Interviewer: Which surface of the target, a 2Fe-2S iron-sulfur cluster-binding protein from Cyanophyceae, does this minibinder cover?

Target: MSVNIKFVLPSGETFLLSGEEGESLLQLKQSYPSELNDLECACEGSLACSTCHVIVDKIHYPMTGEISDEENDMLDLAPKVTATSRLGCQVKLTKQLEGAIFTIPSNNRNTSLSSR

Starting binder: GPGSENLSPAMRRLVEIIKRRIPEVDVNDEAEMRAFAREAFAFAREHPELHTRRAIRKGFAQALAERGIPFTPRMQLHQNEFLEYFLEEVENQ

Predicted complex (target, then binder):
């Protein structure tokens, strides 16, 4: 039913959050907009951006589900991509992800161009 | 297209290296994975068209397909690690 997961923010701050099985990390961000403000999700799951990029701990990465060619193509263009990167809008919570750690990479919002 | 697997000679040979090595490598052993990537790069050094994420991902996926190995999320992790180590070799020349 509910699944407990941890997010590590670019600041190093961490949040232990609770989501429901079947929710994507995009839906979780919508439930915790203040805590997950750094997870932009600009394209709202359409695979037209990489701003929902998260880095998954190595133990839980294989449990996050299959990755489509479309997601792989978008990840190949993402800044700071790693071997365990996913687009959060494509990751749905399951009981297997209990205790998983998702790290939000820094500068997900292209802050150098916006000077914010 | 008919056969779809009209790979360049360089890509074909890269695919064969990956096919031979996949069953031999302990994918949880970083040193073995790095040695695997170095062997592939030693061949690909003279083939700069193979130095892109798309090319390496294609070679790895083709090798899995030819061996009948399902492309699971776990295998995606191994592909990503191989790609990361390979591109480190490209950057180090």

Designer: The binder's third helix faces the target's Asn72, Asp73 and Asp76, while its fourth lies across target Lys58, Tyr61, Pro62, Ile67 and Ala83. All structures and outcomes here come from a prediction model, and real binding may differ.

Interviewer: The first step on the binder is Pro73Ser + Glu81Val. What do those residues touch?

Designer: Pro73 rests on target Pro62, and Glu81 forms a salt bridge with target Lys58. Predicted affinity falls, and the model cannot place the variant reliably. Losing either the nonpolar contact or the charge pair could be responsible.

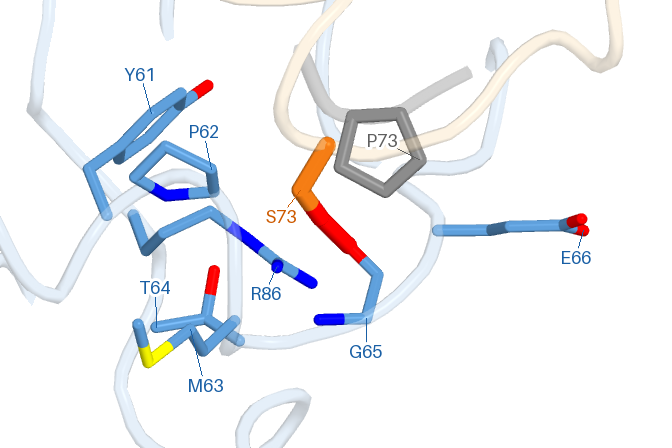
Pro73Ser near target Tyr61 and Pro62, with the old side chain gray, the new one orange and target residues blue. Each close-up shows one of several predicted models, with close polar atoms joined by dashes; the text follows the consensus of the predictions, so the two can differ.

Interviewer: What about Gln76Met + Glu81Gln?

Designer: Gln76 lies against target Ile67, and Glu81 pairs with target Lys58. Predicted binding is weaker, with an uncertain placement. Removing Glu81's charge is a plausible cause, though again it is not tested alone.

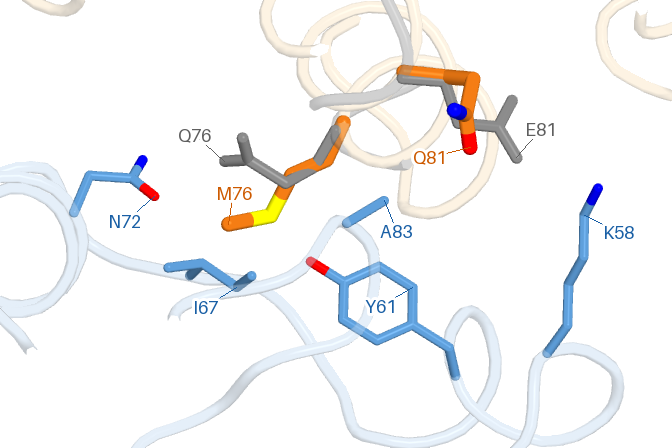
Gln76Met + Glu81Gln laid onto the earlier pose, near target Lys58 and Ile67.

Interviewer: And Arg53Leu?

Designer: Arg53 leans on target Asp76. With leucine, predicted affinity falls and no dependable arrangement emerges. A purely nonpolar side chain probably suits that acidic neighbor poorly.

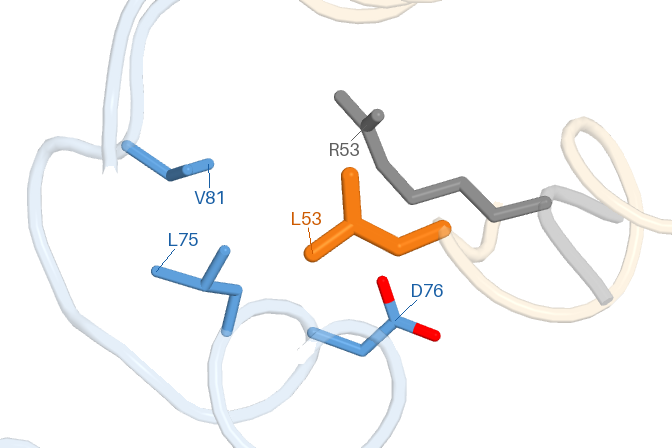
Arg53Leu beside target Leu75, Asp76 and Val81.

Interviewer: What happens with Pro23Gly + Glu84Val?

Designer: Pro23, in the first helix, has no lasting target contact, and Glu84 only grazes target Thr82 and Ala83. Predicted affinity rises, making this the running best. Val84 settles against both residues, while Gly23 stays off the interface. A compact nonpolar group may suit their methyl groups, although Gly23 could contribute indirectly.

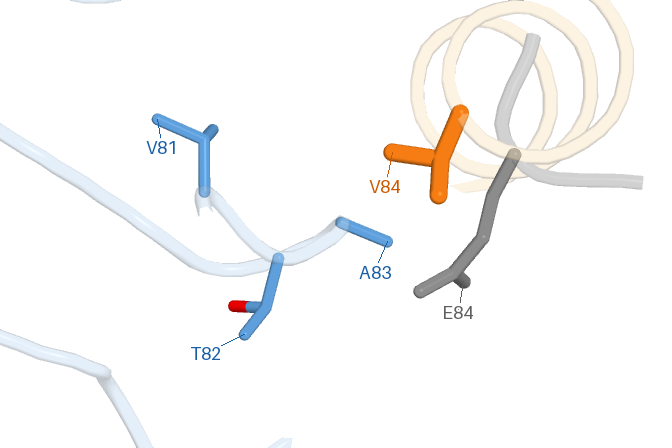
Glu84Val beside target Thr82 and Ala83.

Interviewer: How does Arg53Ile do on that background?

Designer: Arg53 here both touches target Asp76 and forms a salt bridge with it. Predicted binding is weaker, and the binder's position becomes doubtful. Like leucine, isoleucine cannot supply the positive charge this spot seems to need.

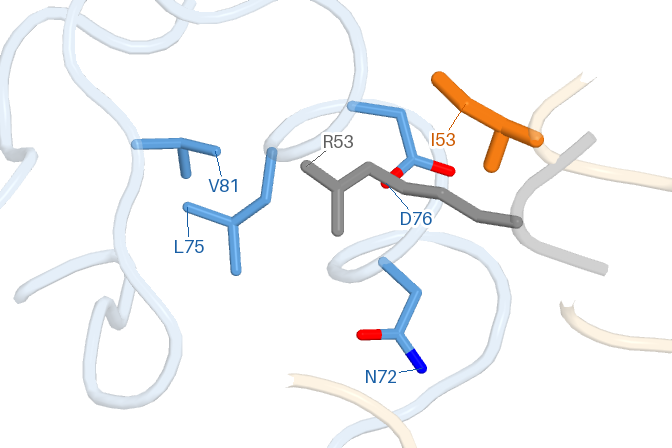
Arg53Ile near target Asn72, Leu75 and Asp76.

Interviewer: Next comes Glu46Gln + Val84Phe.

Designer: Glu46 sits in a loop without steady target contact, while Val84 meets target Thr82 and Ala83. Predicted affinity falls. Gln46 remains unengaged, Phe84 reaches only Thr82, and binder Leu77 loses target Ala83. The ring may be too bulky for close seating.

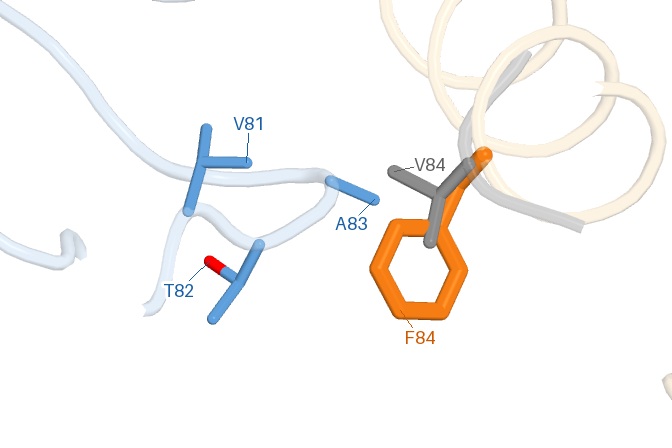
Val84Phe beside target Thr82 and Ala83.

Interviewer: What does Arg57Lys + Glu81Asp do?

Designer: In the running best, Arg57 pairs with target Asp69 and touches Asn72, while Glu81 pairs with target Lys58 and touches Ala83. Predicted binding is far weaker, and the model finds no trustworthy fit. Both charges survive, so reach and geometry probably matter at one or both positions.

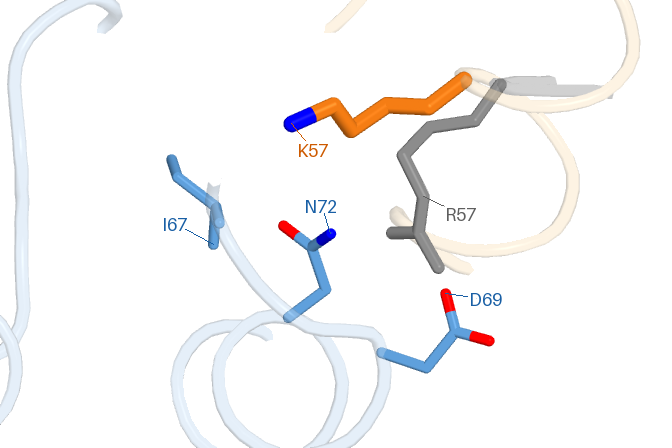
Arg57Lys near target Asp69 and Asn72.

Interviewer: And Pro73Val + Gln79Met?

Designer: Pro73 contacts target Pro62, and Gln79 has no regular partner on the target. Predicted binding is stronger, so both replacements join the running best. Val73 spreads over target Tyr61, Pro62 and Glu66, and binder Arg54 gains contact with target Asp76. Met79 stays unengaged. Valine's broader coverage is a likely reason, but its share is not isolated.

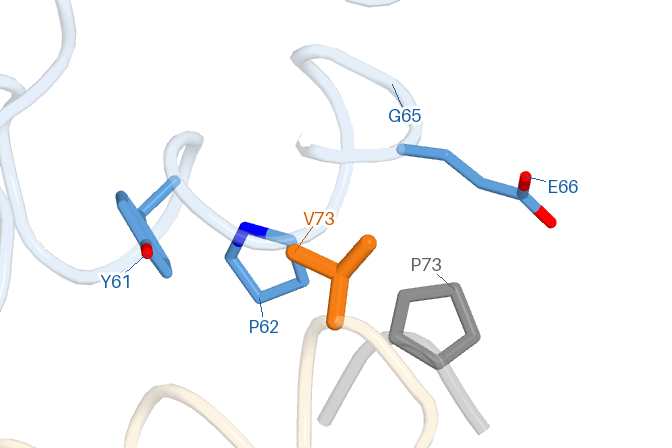
Pro73Val among target Tyr61, Pro62 and Glu66.

Interviewer: Where does Val73Leu + Asn80Ala lead?

Designer: Val73 has the contacts just described. Asn80 hydrogen-bonds to target Tyr61 and the backbone of Ala83, also resting against Ala83. Predicted affinity falls sharply, with no reliable placement. Alanine cannot make those side-chain bonds, and leucine may crowd its site.

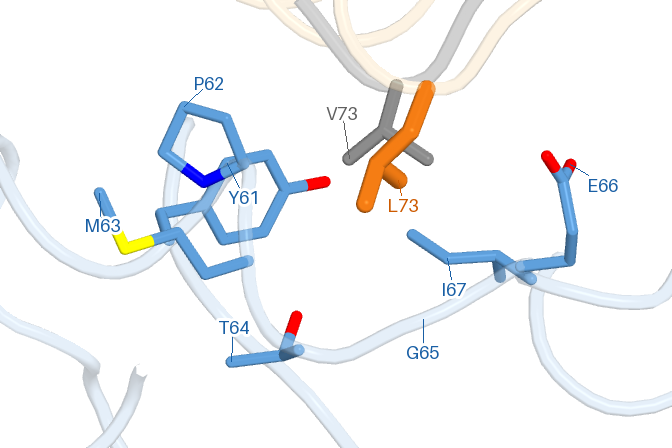
Val73Leu near target Tyr61, Pro62 and Glu66.

Interviewer: How about Arg53Lys + Arg54Lys?

Designer: Arg53 hydrogen-bonds to the backbone of target Asn72, touches Leu75 and pairs with Asp76. Arg54 bridges target Asp73 and Asp76. Predicted binding is much weaker. Lys53 merely touches Asp76, Lys54 keeps only the Asp73 bridge, and binder Arg57 loses its own bridge to Asp73. Arginine's broad guanidinium group probably engages several partners more readily than lysine's single amine.

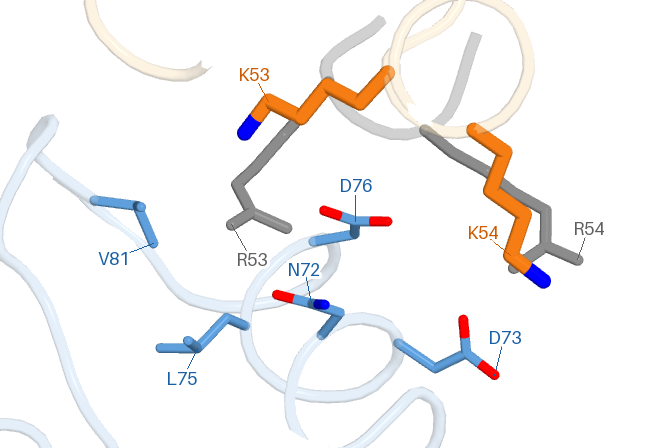
Arg53Lys + Arg54Lys facing target Asn72, Asp73 and Asp76.

Interviewer: What follows from Asp29Ser + Val73Pro?

Designer: Asp29 is a loop residue with no stable target contact, and Val73 covers target Tyr61, Pro62 and Glu66. Predicted affinity falls. Ser29 is unengaged, and Pro73 retains only Pro62. Binder Arg53 gains a backbone hydrogen bond with target Asp76, but binder Arg54 loses some contact there and Arg57 loses its bridges to target Asp73 and Asp76. This suggests valine helps seat both helices, though Ser29 may play a part.

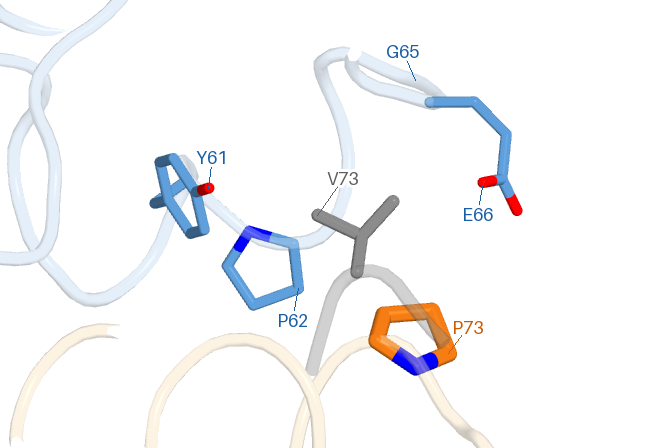
Val73Pro beside target Tyr61, Pro62 and Glu66.

Interviewer: And Gln76Glu + Leu77Arg?

Designer: Gln76 touches target Ile67 and hydrogen-bonds to Asn72, while Leu77 nestles among target Lys58, Tyr61 and Ala83. Predicted binding is weaker, and the binder shifts. Glu76 sits near the like-charged target Glu66, and Arg77 finds no steady partner. The third helix makes some new contacts but loses salt bridges from binder Arg53 and Arg57. Repulsion and lost nonpolar packing probably both count.

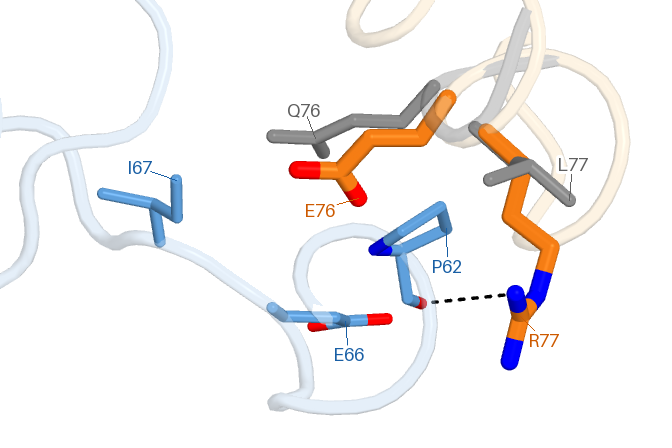
Gln76Glu + Leu77Arg near target Pro62, Glu66 and Ile67, with the old binder laid onto the new pose.

Interviewer: What about Leu77Ile alone?

Designer: Leu77 fills the space between target Lys58, Tyr61 and Ala83. Predicted affinity falls steeply, leaving the arrangement unresolved. Isoleucine is the same size but branches nearer the backbone, so shape appears critical.

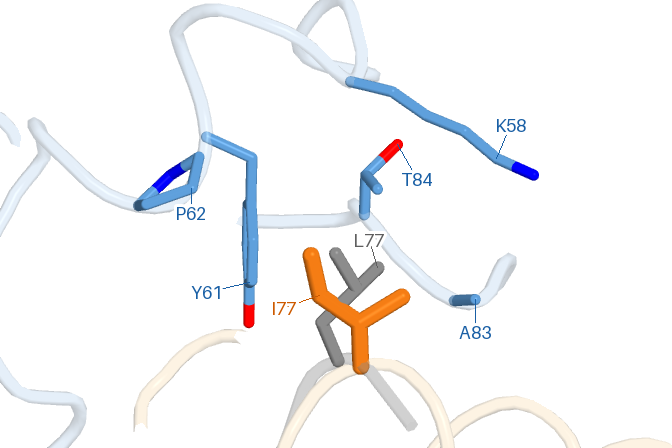
Leu77Ile among target Lys58, Tyr61 and Ala83.

Interviewer: Then there is Arg54Tyr + Arg57Tyr.

Designer: Both arginines now bridge target Asp73 and Asp76, and Arg57 also touches target Asn72. Predicted binding is far weaker, without a credible placement. Neutral rings cannot replace those charge pairs, which likely explains the loss.

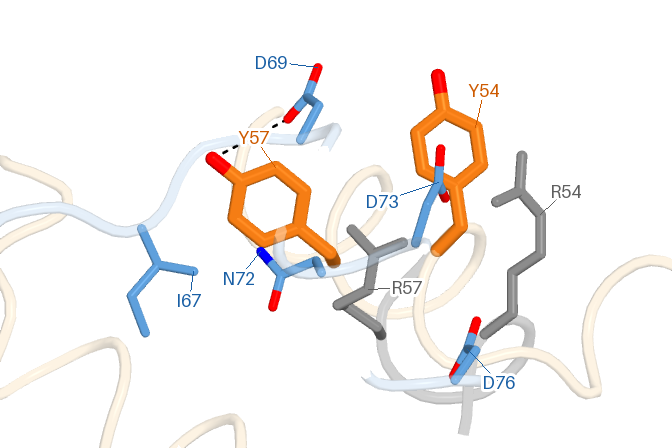
Arg54Tyr + Arg57Tyr facing target Asn72, Asp73 and Asp76.

Interviewer: What does Leu83Val do?

Designer: Binder Leu83, in the fourth helix, makes no consistent target contact. Predicted affinity rises, and this becomes the running best. Val83 is also off the interface, though neighboring Val84 firms up its contact with target Thr82. The effect may be indirect, as the contacts do not fully explain it.

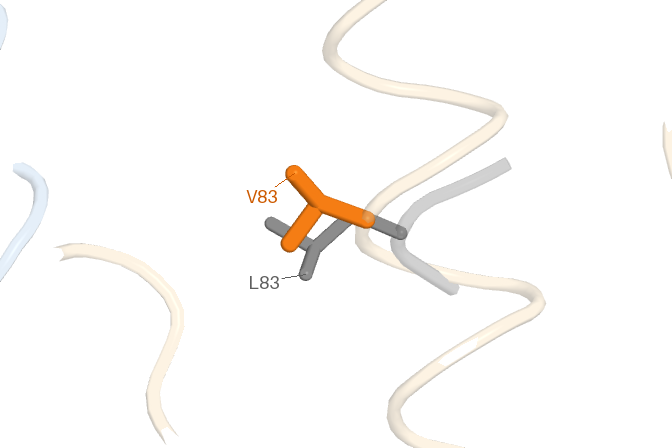
Leu83Val, with no target residue close enough to be drawn.

Interviewer: And Leu77Phe + Asn80Tyr?

Designer: Leu77 meets target Lys58, Tyr61 and Ala83, and Asn80 hydrogen-bonds to the latter two. Predicted affinity falls a long way. Phe77 touches target Tyr61, Ala83 and Thr84, while Tyr80 touches target Ile67, Asn72 and Ala83, hydrogen-bonding to Asn72. Asn80's original bonds disappear, as do binder Gln76's contacts and Glu81's salt bridge. The rings seem to gain contacts at their neighbors' expense.

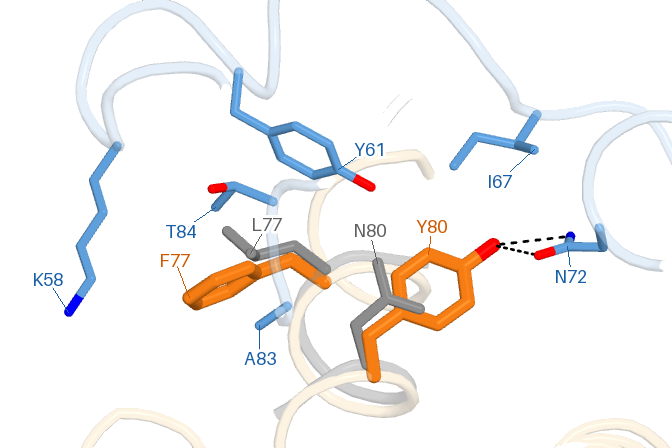
Leu77Phe + Asn80Tyr near target Tyr61, Ile67, Asn72 and Ala83.

Interviewer: How does Lys58Phe + Val84Ile fare?

Designer: Binder Lys58 just brushes target Asp73, and Val84 sits against target Thr82 and Ala83. Predicted binding is much weaker. Phe58 has no steady contact, Ile84 keeps only Thr82, and binder Arg53 loses a hydrogen bond to target Asn72. Position 84 may have little spare room, but removing a positive charge near the acidic patch could also matter.

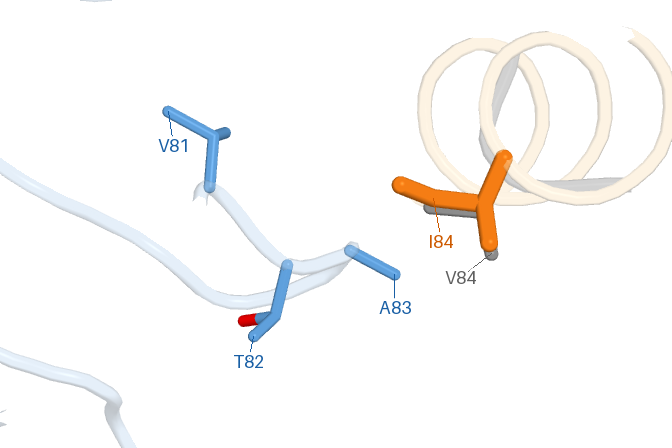
Val84Ile beside target Thr82 and Ala83.

Interviewer: Which design is best overall?

Designer: The one carrying Pro23Gly + Pro73Val + Gln79Met + Leu83Val + Glu84Val. Its predicted binding is far stronger than at the start, and its interface is modelled with confidence.

Final binder: GPGSENLSPAMRRLVEIIKRRIGEVDVNDEAEMRAFAREAFAFAREHPELHTRRAIRKGFAQALAERGIPFTVRMQLHMNEFVVYFLEEVENQ

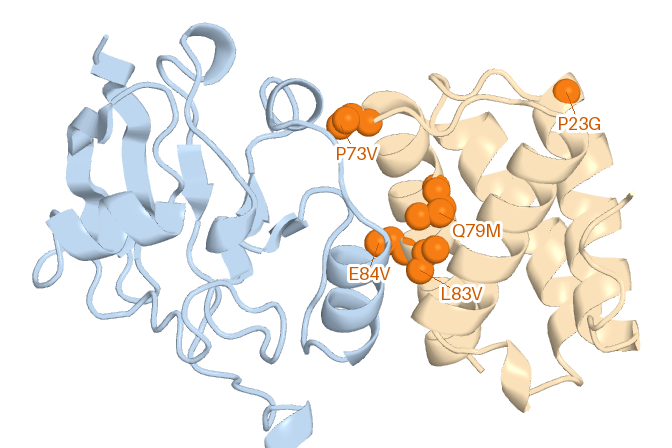
The whole final complex, with the target pale blue, the binder pale orange and side chains that differ from the start as orange spheres.

Interviewer: So what does this target want from a binder?

Designer: The predictions favor arginines at binder positions 53, 54 and 57, facing target Asn72, Asp73 and Asp76. On the fourth helix, they favor Leu77 against target Lys58, Tyr61 and Ala83, with compact valines at 73, by target Pro62, and at 84, by target Thr82 and Ala83. Polar residues complete the interface: binder Gln76 bonds to target Asn72, Asn80 to target Tyr61 and the Ala83 backbone, and Glu81 pairs with target Lys58.

The clearest things to avoid are leucine or isoleucine at binder position 53 and isoleucine at 77. Paired replacements also argue, less decisively, against lysines or tyrosines in the arginine cluster, new charges at 76 and 77, larger side chains at 73, 77, 80 and 84, and shortening or neutralizing Glu81.